Interviewer: The target is a putative peptidoglycan binding domain-containing protein from Bacillaceae: MKEGGGYGGYNDRYIDLRVDDHPRPIEELIRLYQLRQLYFEKPRPEKVAAIEGTVKEEVAAHLVRLGYLSKERSADREALHEALTVYIHTENFEERQVEKGKIDLDVLQYMKQQPSPNEVG

The starting nanobody, numbered sequentially along its chain, is: QVQLQESGGGTVQPGGSLKLSCSAAPESMKSLLIVGWFRQAPGQEREFVAGIMWRRGRGYYADSVKGRFTISRDNAMNAVYLQMNSVKAEDTAVYYCAAARVVNDLPRPEYYDYWGQGTQVTVSS

Folding the sequences together gives this model.
């Protein structure tokens, strides 16, 4: 059960592929494959989007849902940027970090798939 | 209401080691996203030391303690630890465990909702 903790690096990105006991093993393997891509591949330029309009609403809503940002601060661009940065570092997605004001849409898609902290228990 | 309990404080020689613990009831710990340590020396403001994201176990550190202190968690014991190595005189302070349900801004104490009573760490020759 020990995970790599502390400062990041490739060792912190270990993916446990043992899914025999998972309720939905094929879906979990797909998720693990997506994680491998997020951990080790750079953003594709065509998948990088400005955090404006609908994208901004989605990024803000999911960062709030995941507990990285309070609803009261979600309209503040600087707070949103800081929350996204913490999320990226917490999830070990440093290879996917892009310039301020933009997001890798593969990161956003993964963020949308994550259960709320309360759901996992 | 989350109640945090610190333990492990005391006196230690410069260069020595000390381990602080912070715990809460198991159901309380599940609702938290960040647990961290702050410290306050006399006449100074509370200063962020280290924090750990409960979901991923990812630790964050103030520059002044990087490489010397390690934050960790133990899910079975519902506890967070701060291992203090190579301690210096300037590490002398009351150390507070703090926690929040929403992260907001890691080093800012005003964003932490729950606080322990504090435990004294004294580094003296």
């Amino acid at each position: 059960m020990k995970e790599g903790g502390g400062y990041g690096g490739y060792n912190d990105r270990y993916i446990d592929l043992r899914v025999d006991d998972h309720p939905r093993p094929i879906e979990e393997l797909i998720r693990l494959y997506q994680l491998r891509q997020l951990y080790f591949e750079k953003p594709r330029p065509e998948k990088v989007a400005a955090i404006e309009g609908t994208v901004k609403e989605e990024v803000a809503a999911h960062l709030v849902r995941l507990g990285y940002l309070s609803k009261e601060r979600s309209a503040d661009r600087e707070a949103l940027h800081e929350a996204l940065t913490v999320y990226i570092h917490t999830e070990n997605f440093e290879e996917r970090q892009v310039e301020k004001g933009k997001i890798d849409l593969d990161v956003l898609q993964y963020m949308k798939q994550q259960p709320s902290p309360n759901e996992v228990g | 209401q989350v109640q945090l309990q610190e333990s492990g404080g005391g006196t230690v020689q410069p260069g020595g080691s000390l381990k602080l613990s912070c715990s809460a009831a198991p159901e309380s710990m599940k609702s938290l996203l960040i647990v961290g340590w702050f410290r306050q020396a006399p006449g100074q403001e509370r200063e962020f030391v280290a924090g750990i994201m409960w979901r991923r176990g990812r630790g964050y550190y103030a520059d002044s303690v990087k490489g010397r202190f390690t934050i960790s968690r133990d899910n079975a014991m519902n506890a967070v630890y701060l291992q203090m190595n190579s301690v210096k005189a300037e590490d002398t302070a009351v150390y507070y465990c703090a926690a929040a349900r929403v992260v907001n801004d890691l080093p800012r104490p005003e964003y932490y909702d729950y606080w322990g009573q504090g435990t004294q760490v004294t580094v003296s020759s």

All structures here are computed, and each verdict on binding comes from them rather than from measurement.

Does R55Q weaken the interaction with the target?

Designer: Yes, it is predicted to weaken it, and the variant has no reliable placement on the target. The binder's Arg55, in CDR2, only grazes target Gln114, so its contacts do not explain the loss. The starting design stays as the baseline.

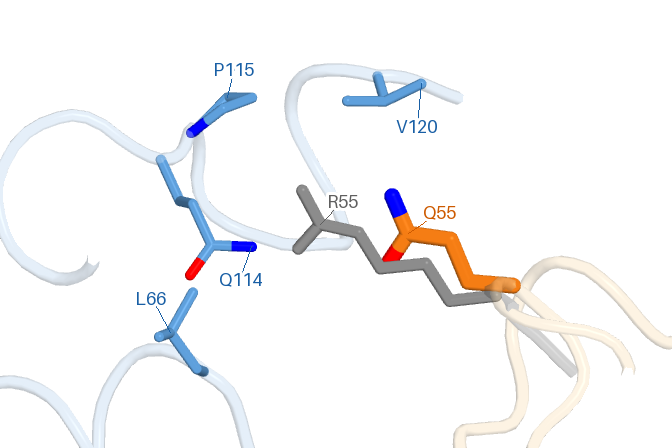
R55Q on the baseline pose near target Leu66, Gln114, Pro115 and Val120, with the old side chain gray, the new one orange and target residues blue. Each close-up shows one of several predicted models, with close polar atoms joined by dashes; only those that persist from model to model count as bonds in the text.

Interviewer: Is Y60N better, worse or the same as the baseline?

Designer: Worse, in the prediction. Tyr60 in CDR2 hydrogen bonds to both the backbone and side chain of target Thr90. Asparagine is probably too short to do the same, though the variant's pose is uncertain.

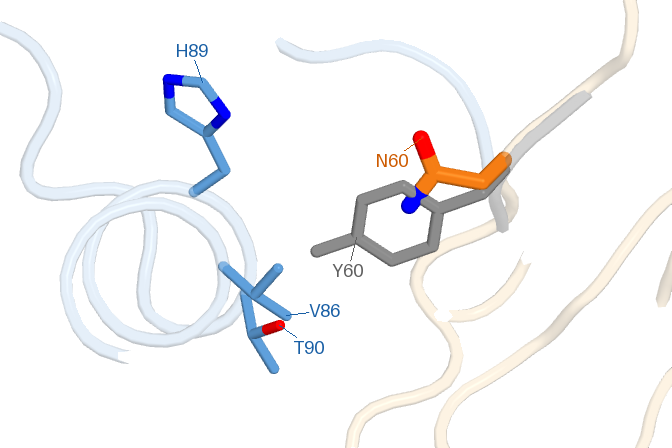
Y60N on the baseline pose, with target Val86, His89 and Thr90.

Interviewer: How would you sort R55K: stronger binder, weaker binder or no change?

Designer: Weaker binder, as modelled, with no clear docking position. Lysine keeps the positive charge, so charge alone seems insufficient here. Arginine's faint contact with target Gln114 again offers little explanation.

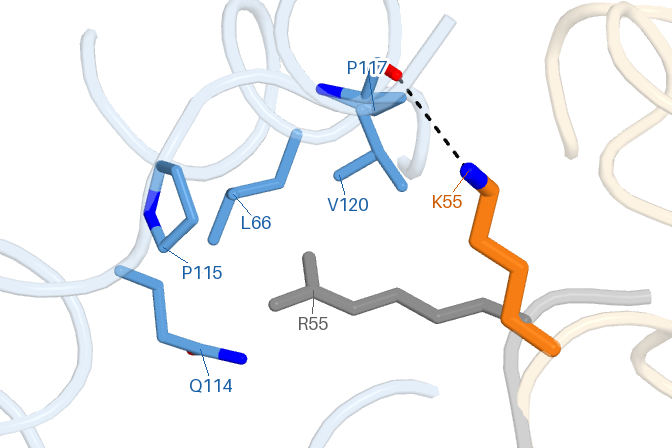
R55K beside target Gln114, Pro115 and Pro117.

Interviewer: Would swapping the baseline for R58K improve our hit?

Designer: Yes, a predicted improvement, and R58K is carried forward. Like arginine, this CDR2 lysine lies against target His89 and Thr90, hydrogen bonds to Asn92 and the His89 backbone, and forms a salt bridge with Glu94. Its smaller charged tip may fit more easily, but the unchanged contacts do not show why it wins.

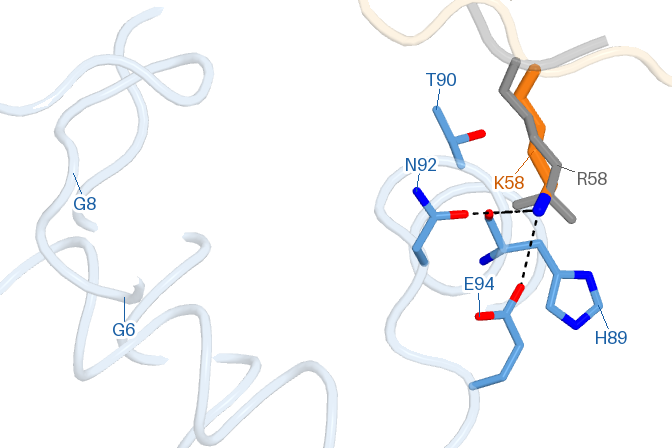
R58K among target His89, Thr90, Asn92 and Glu94.

Interviewer: Does E27L/N104L weaken the interaction?

Designer: Yes, predicted binding falls sharply, and no dependable pose emerges. Glu27 in CDR1 has no lasting target contact, whereas Asn104 in CDR3 hydrogen bonds to target Ser70 and, through its backbone, Arg73. Leucine's side chain cannot hydrogen bond, which makes N104L the likelier cause, though neither mutation is isolated.

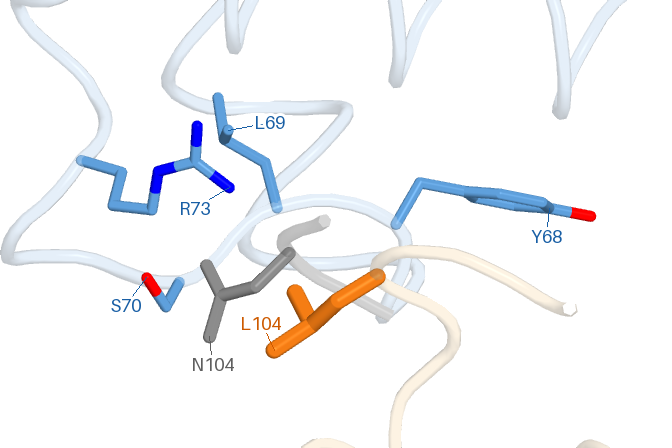
N104L beside target Tyr68, Leu69, Ser70 and Arg73.

Interviewer: Is K58S/R101E better than the baseline, worse or the same?

Designer: Far worse, by prediction, with the binding position unresolved. Serine lacks the reach and charge that let binder Lys58 pair with target Glu94. Arg101 in CDR3 only brushes target Gly67, but reversing its charge could also contribute.

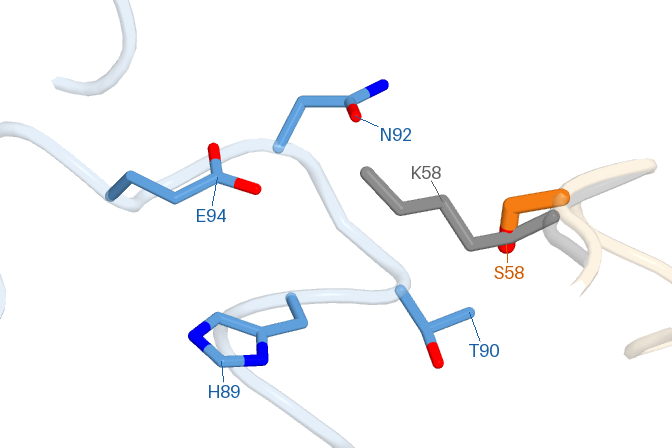
K58S on the baseline pose, with target His89, Thr90, Asn92 and Glu94.

Interviewer: Which bin takes M53H/N104S: stronger, weaker or no change?

Designer: A much weaker predicted binder, without a trustworthy pose. Met53 in CDR2 rests against target Tyr68 and Thr90, and histidine is more rigid and polar. Serine may also be too short for both of binder Asn104's bonds to target Ser70. Either mutation could be responsible.

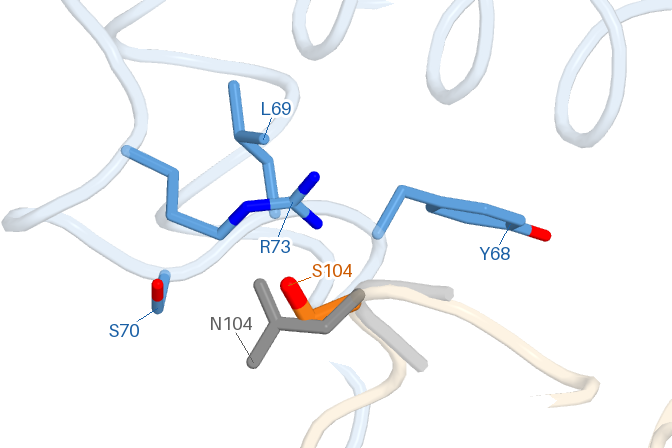
N104S on the baseline pose, with target Tyr68, Leu69, Ser70 and Arg73.

Interviewer: Would M53S alone improve our hit?

Designer: No, it is a large predicted setback, and the nanobody cannot be placed with confidence. Small, polar serine probably leaves a gap where methionine covers the target's Tyr68 and Thr90.

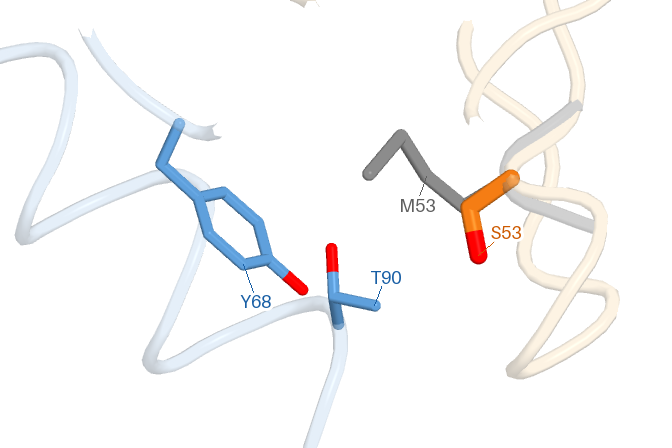
M53S on the baseline pose, with target Tyr68 and Thr90.

Interviewer: Does R56K/P109A weaken the interaction?

Designer: No, the modelled interaction tightens, and both mutations join the baseline. Lys56 in CDR2 keeps the salt bridge to target Glu91 and the packing against Thr90, but loses arginine's hydrogen bonds to Tyr39 and the Thr90 backbone. Neither proline nor alanine at CDR3 position 109 steadily touches the target. The contacts do not explain the gain, and neither mutation can take sole credit.

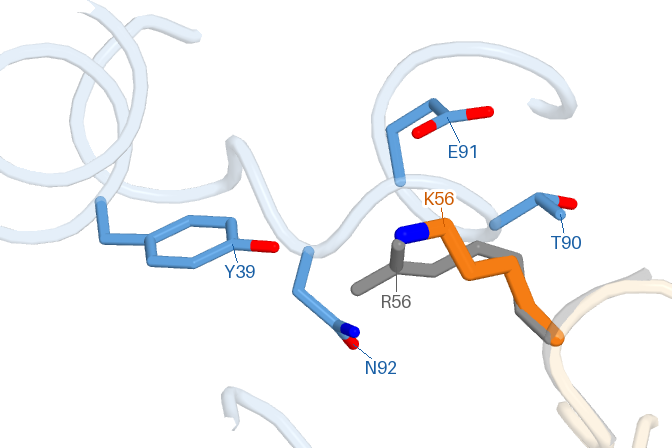
R56K among target Tyr39, Thr90, Glu91 and Asn92.

Interviewer: Is L33M better, worse or the same?

Designer: Better, as computed, so it is kept. Leu33 in CDR1 touches target Gly67, while methionine reaches Tyr68 too. Binder Asn104 also gains a backbone-to-backbone hydrogen bond with that tyrosine. The longer, unbranched side chain may help both loops settle against this stretch.

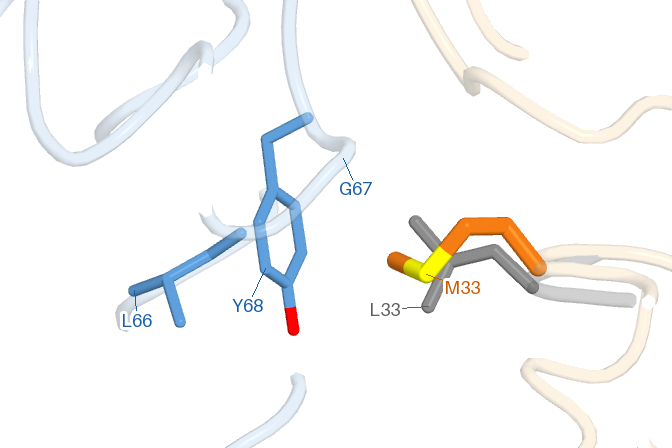
L33M beside target Leu66, Gly67 and Tyr68.

Interviewer: Sort K56R/V102G: stronger, weaker or no change?

Designer: Much weaker in the prediction, with no settled pose. Glycine removes the CDR3 side chain that lies against target Leu69 and Ser70, and may loosen the loop. Arginine at binder position 56 pairs with target Glu91 in earlier designs, so V102G is the stronger suspect, but the reversal may cost something too.

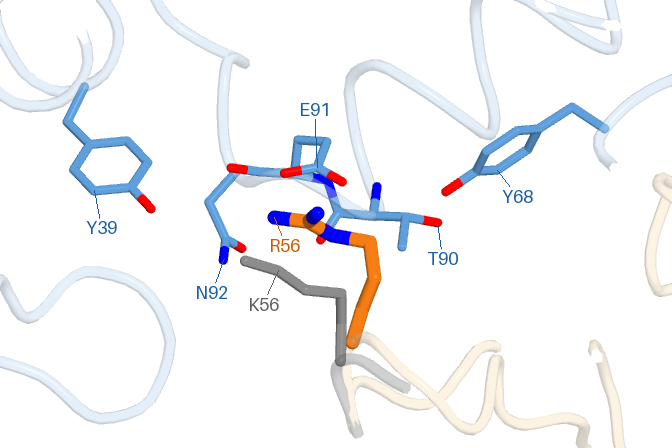
K56R on the baseline pose, with target Tyr39, Thr90 and Glu91.

Interviewer: Would moving to N104S/D105N improve our hit?

Designer: No, a predicted setback. Binder Ser104 keeps one hydrogen bond to target Ser70 and gains a backbone bond to Arg73, but loses the bonds to the Tyr68 and Ser70 backbones and the packing against Ser70. Binder Val103 also slips off target Tyr68. D105N removes a negative charge near target Glu82, but any relief appears too small to compensate.

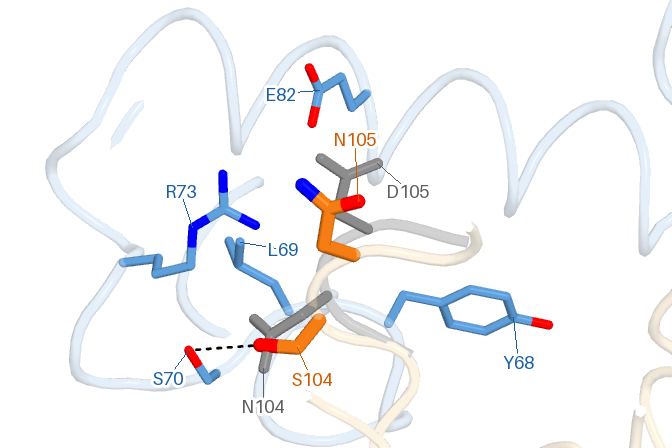
N104S/D105N near target Tyr68, Ser70, Arg73 and Glu82.

Interviewer: Does V102I weaken the interaction?

Designer: No, the predicted interaction is essentially unaffected. Isoleucine meets target Leu69 and Ser70 just as valine does, so the extra carbon seems tolerated without adding anything. The baseline keeps valine.

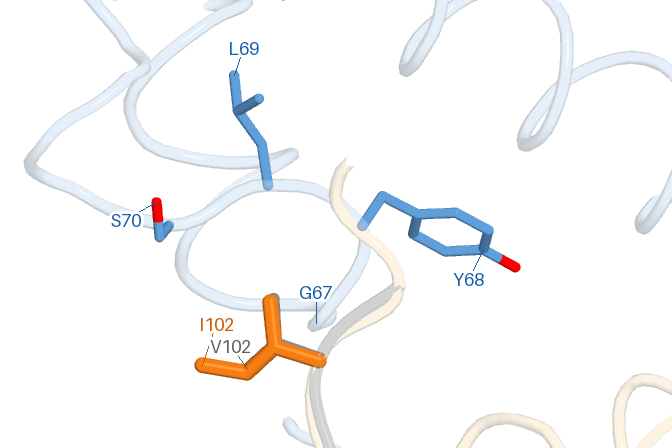
V102I beside target Gly67, Tyr68, Leu69 and Ser70.

Interviewer: How does Y111G compare: better, worse or the same?

Designer: Worse, as modelled. Tyr111 in CDR3 leans on target Arg73 and hydrogen bonds to it, and glycine does neither. Although binder Val102 picks up target Gly67, binder Asn104 loses its bonds to the target's Tyr68 and Ser70 backbones and its packing against Ser70. The binder's tyrosine may therefore help position the whole loop.

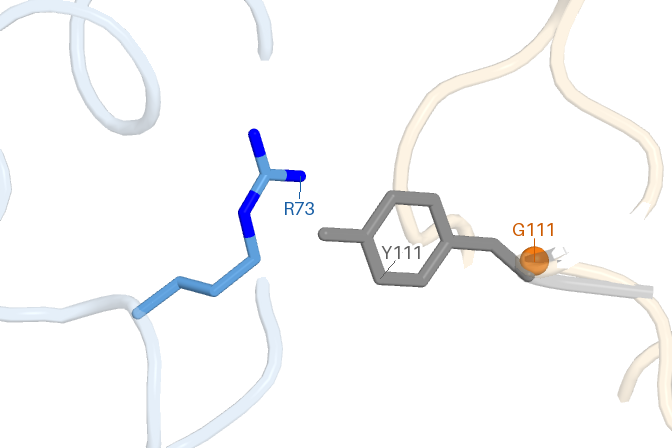
Y111G beside target Arg73.

Interviewer: Where does R55K/V103T fall: stronger, weaker or no change?

Designer: It is expected to be a weaker binder. In this baseline, binder Arg55 rests on target Pro117, a contact lysine loses. Thr103 in CDR3 retains the backbone bond to target Gly67 but trades packing against Tyr68 for a hydrogen bond to its backbone. Binder Val102 also leaves target Ser70, and binder Asn104 loses its bond to target Tyr68. R55K alone is unfavorable in the starting design, so threonine's share is unclear.

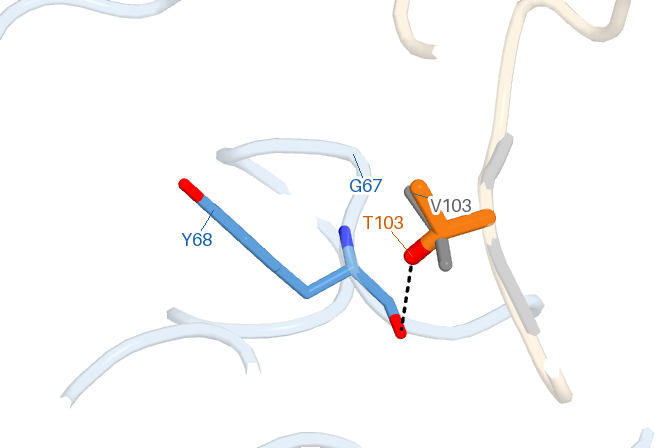
V103T beside target Gly67 and Tyr68.

Interviewer: Would replacing the baseline with M33G/K56R be an improvement?

Designer: No, a large computed setback that leaves the pose in doubt. Glycine has no side chain to replace methionine against target Gly67 and Tyr68. Arginine could still pair with target Glu91, so lost packing is a plausible cause, though the two effects are not separated.

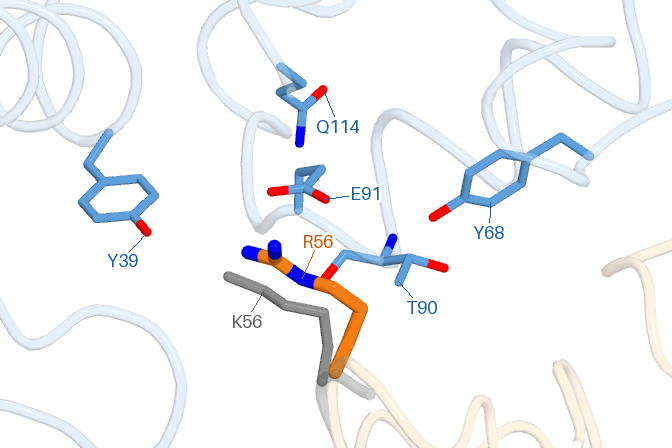
K56R on the baseline pose, with target Tyr39, Tyr68, Thr90 and Glu91.

Interviewer: Does V103Y/Y111E weaken the interaction?

Designer: Yes, it is predicted to weaken it greatly, and no convincing pose remains. Tyrosine may crowd the spot where binder Val103 meets target Gly67 and Tyr68. Glutamate could attract target Arg73, but it lacks the ring that lies against that arginine. Either or both may matter.

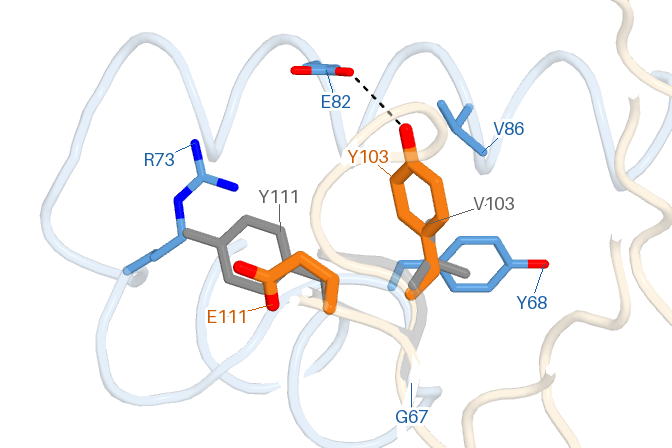
V103Y/Y111E near target Gly67, Tyr68, Arg73, Glu82 and Val86.

Interviewer: Is N104W better, worse or the same as the baseline?

Designer: Far worse, by prediction, with no reliable placement. Binder Asn104 sits against target Ser70 and hydrogen bonds to it and to the Tyr68 backbone. Tryptophan is probably too bulky and lacks the amide that this arrangement uses.

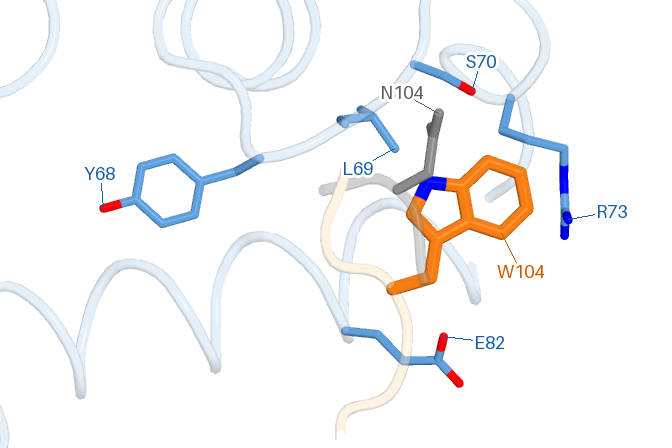
N104W near target Tyr68, Leu69, Ser70, Arg73 and Glu82.

Interviewer: Which design is best overall?

Designer: The one carrying L33M/R56K/R58K/P109A, which has a confidently modelled interface and is predicted to bind far better than the start: QVQLQESGGGTVQPGGSLKLSCSAAPESMKSLMIVGWFRQAPGQEREFVAGIMWRKGKGYYADSVKGRFTISRDNAMNAVYLQMNSVKAEDTAVYYCAAARVVNDLPRAEYYDYWGQGTQVTVSS

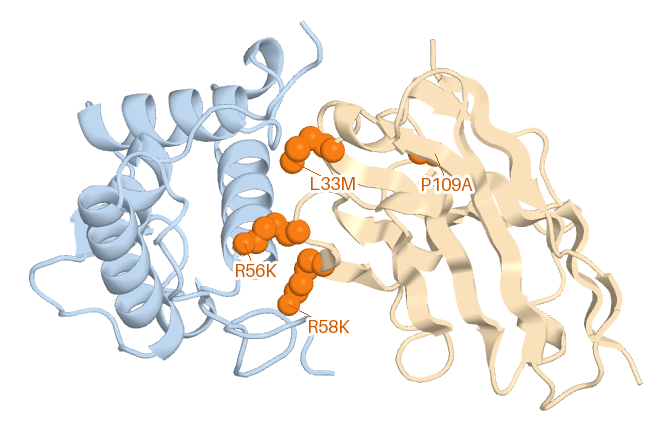
The whole final complex, with the target pale blue, the binder pale orange and the side chains of L33M/R56K/R58K/P109A as orange spheres.

Interviewer: What does this target want from a binder?

Designer: The predictions favor covering two patches. On the target's stretch from Val86 to Glu94, they favor binder lysines at 56 and 58 facing the two glutamates, though Lys56 gains only in company with Ala109. Binder Tyr60 hydrogen bonds to target Thr90, binder Leu106 covers target Val86, and the nonpolar binder Met53 spans target Thr90 and Tyr68.

Along the target's Gly67 to Arg73, they favor a close fit from the binder: methionine at 33, valine or isoleucine at 102, valine at 103, a hydrogen-bonding asparagine at 104 and tyrosine at 111. They also prefer arginine at binder position 55 to lysine or glutamine. They disfavor shrinking the packing side chains to glycine or serine, shortening Tyr60, and replacing Asn104, especially with something bulky.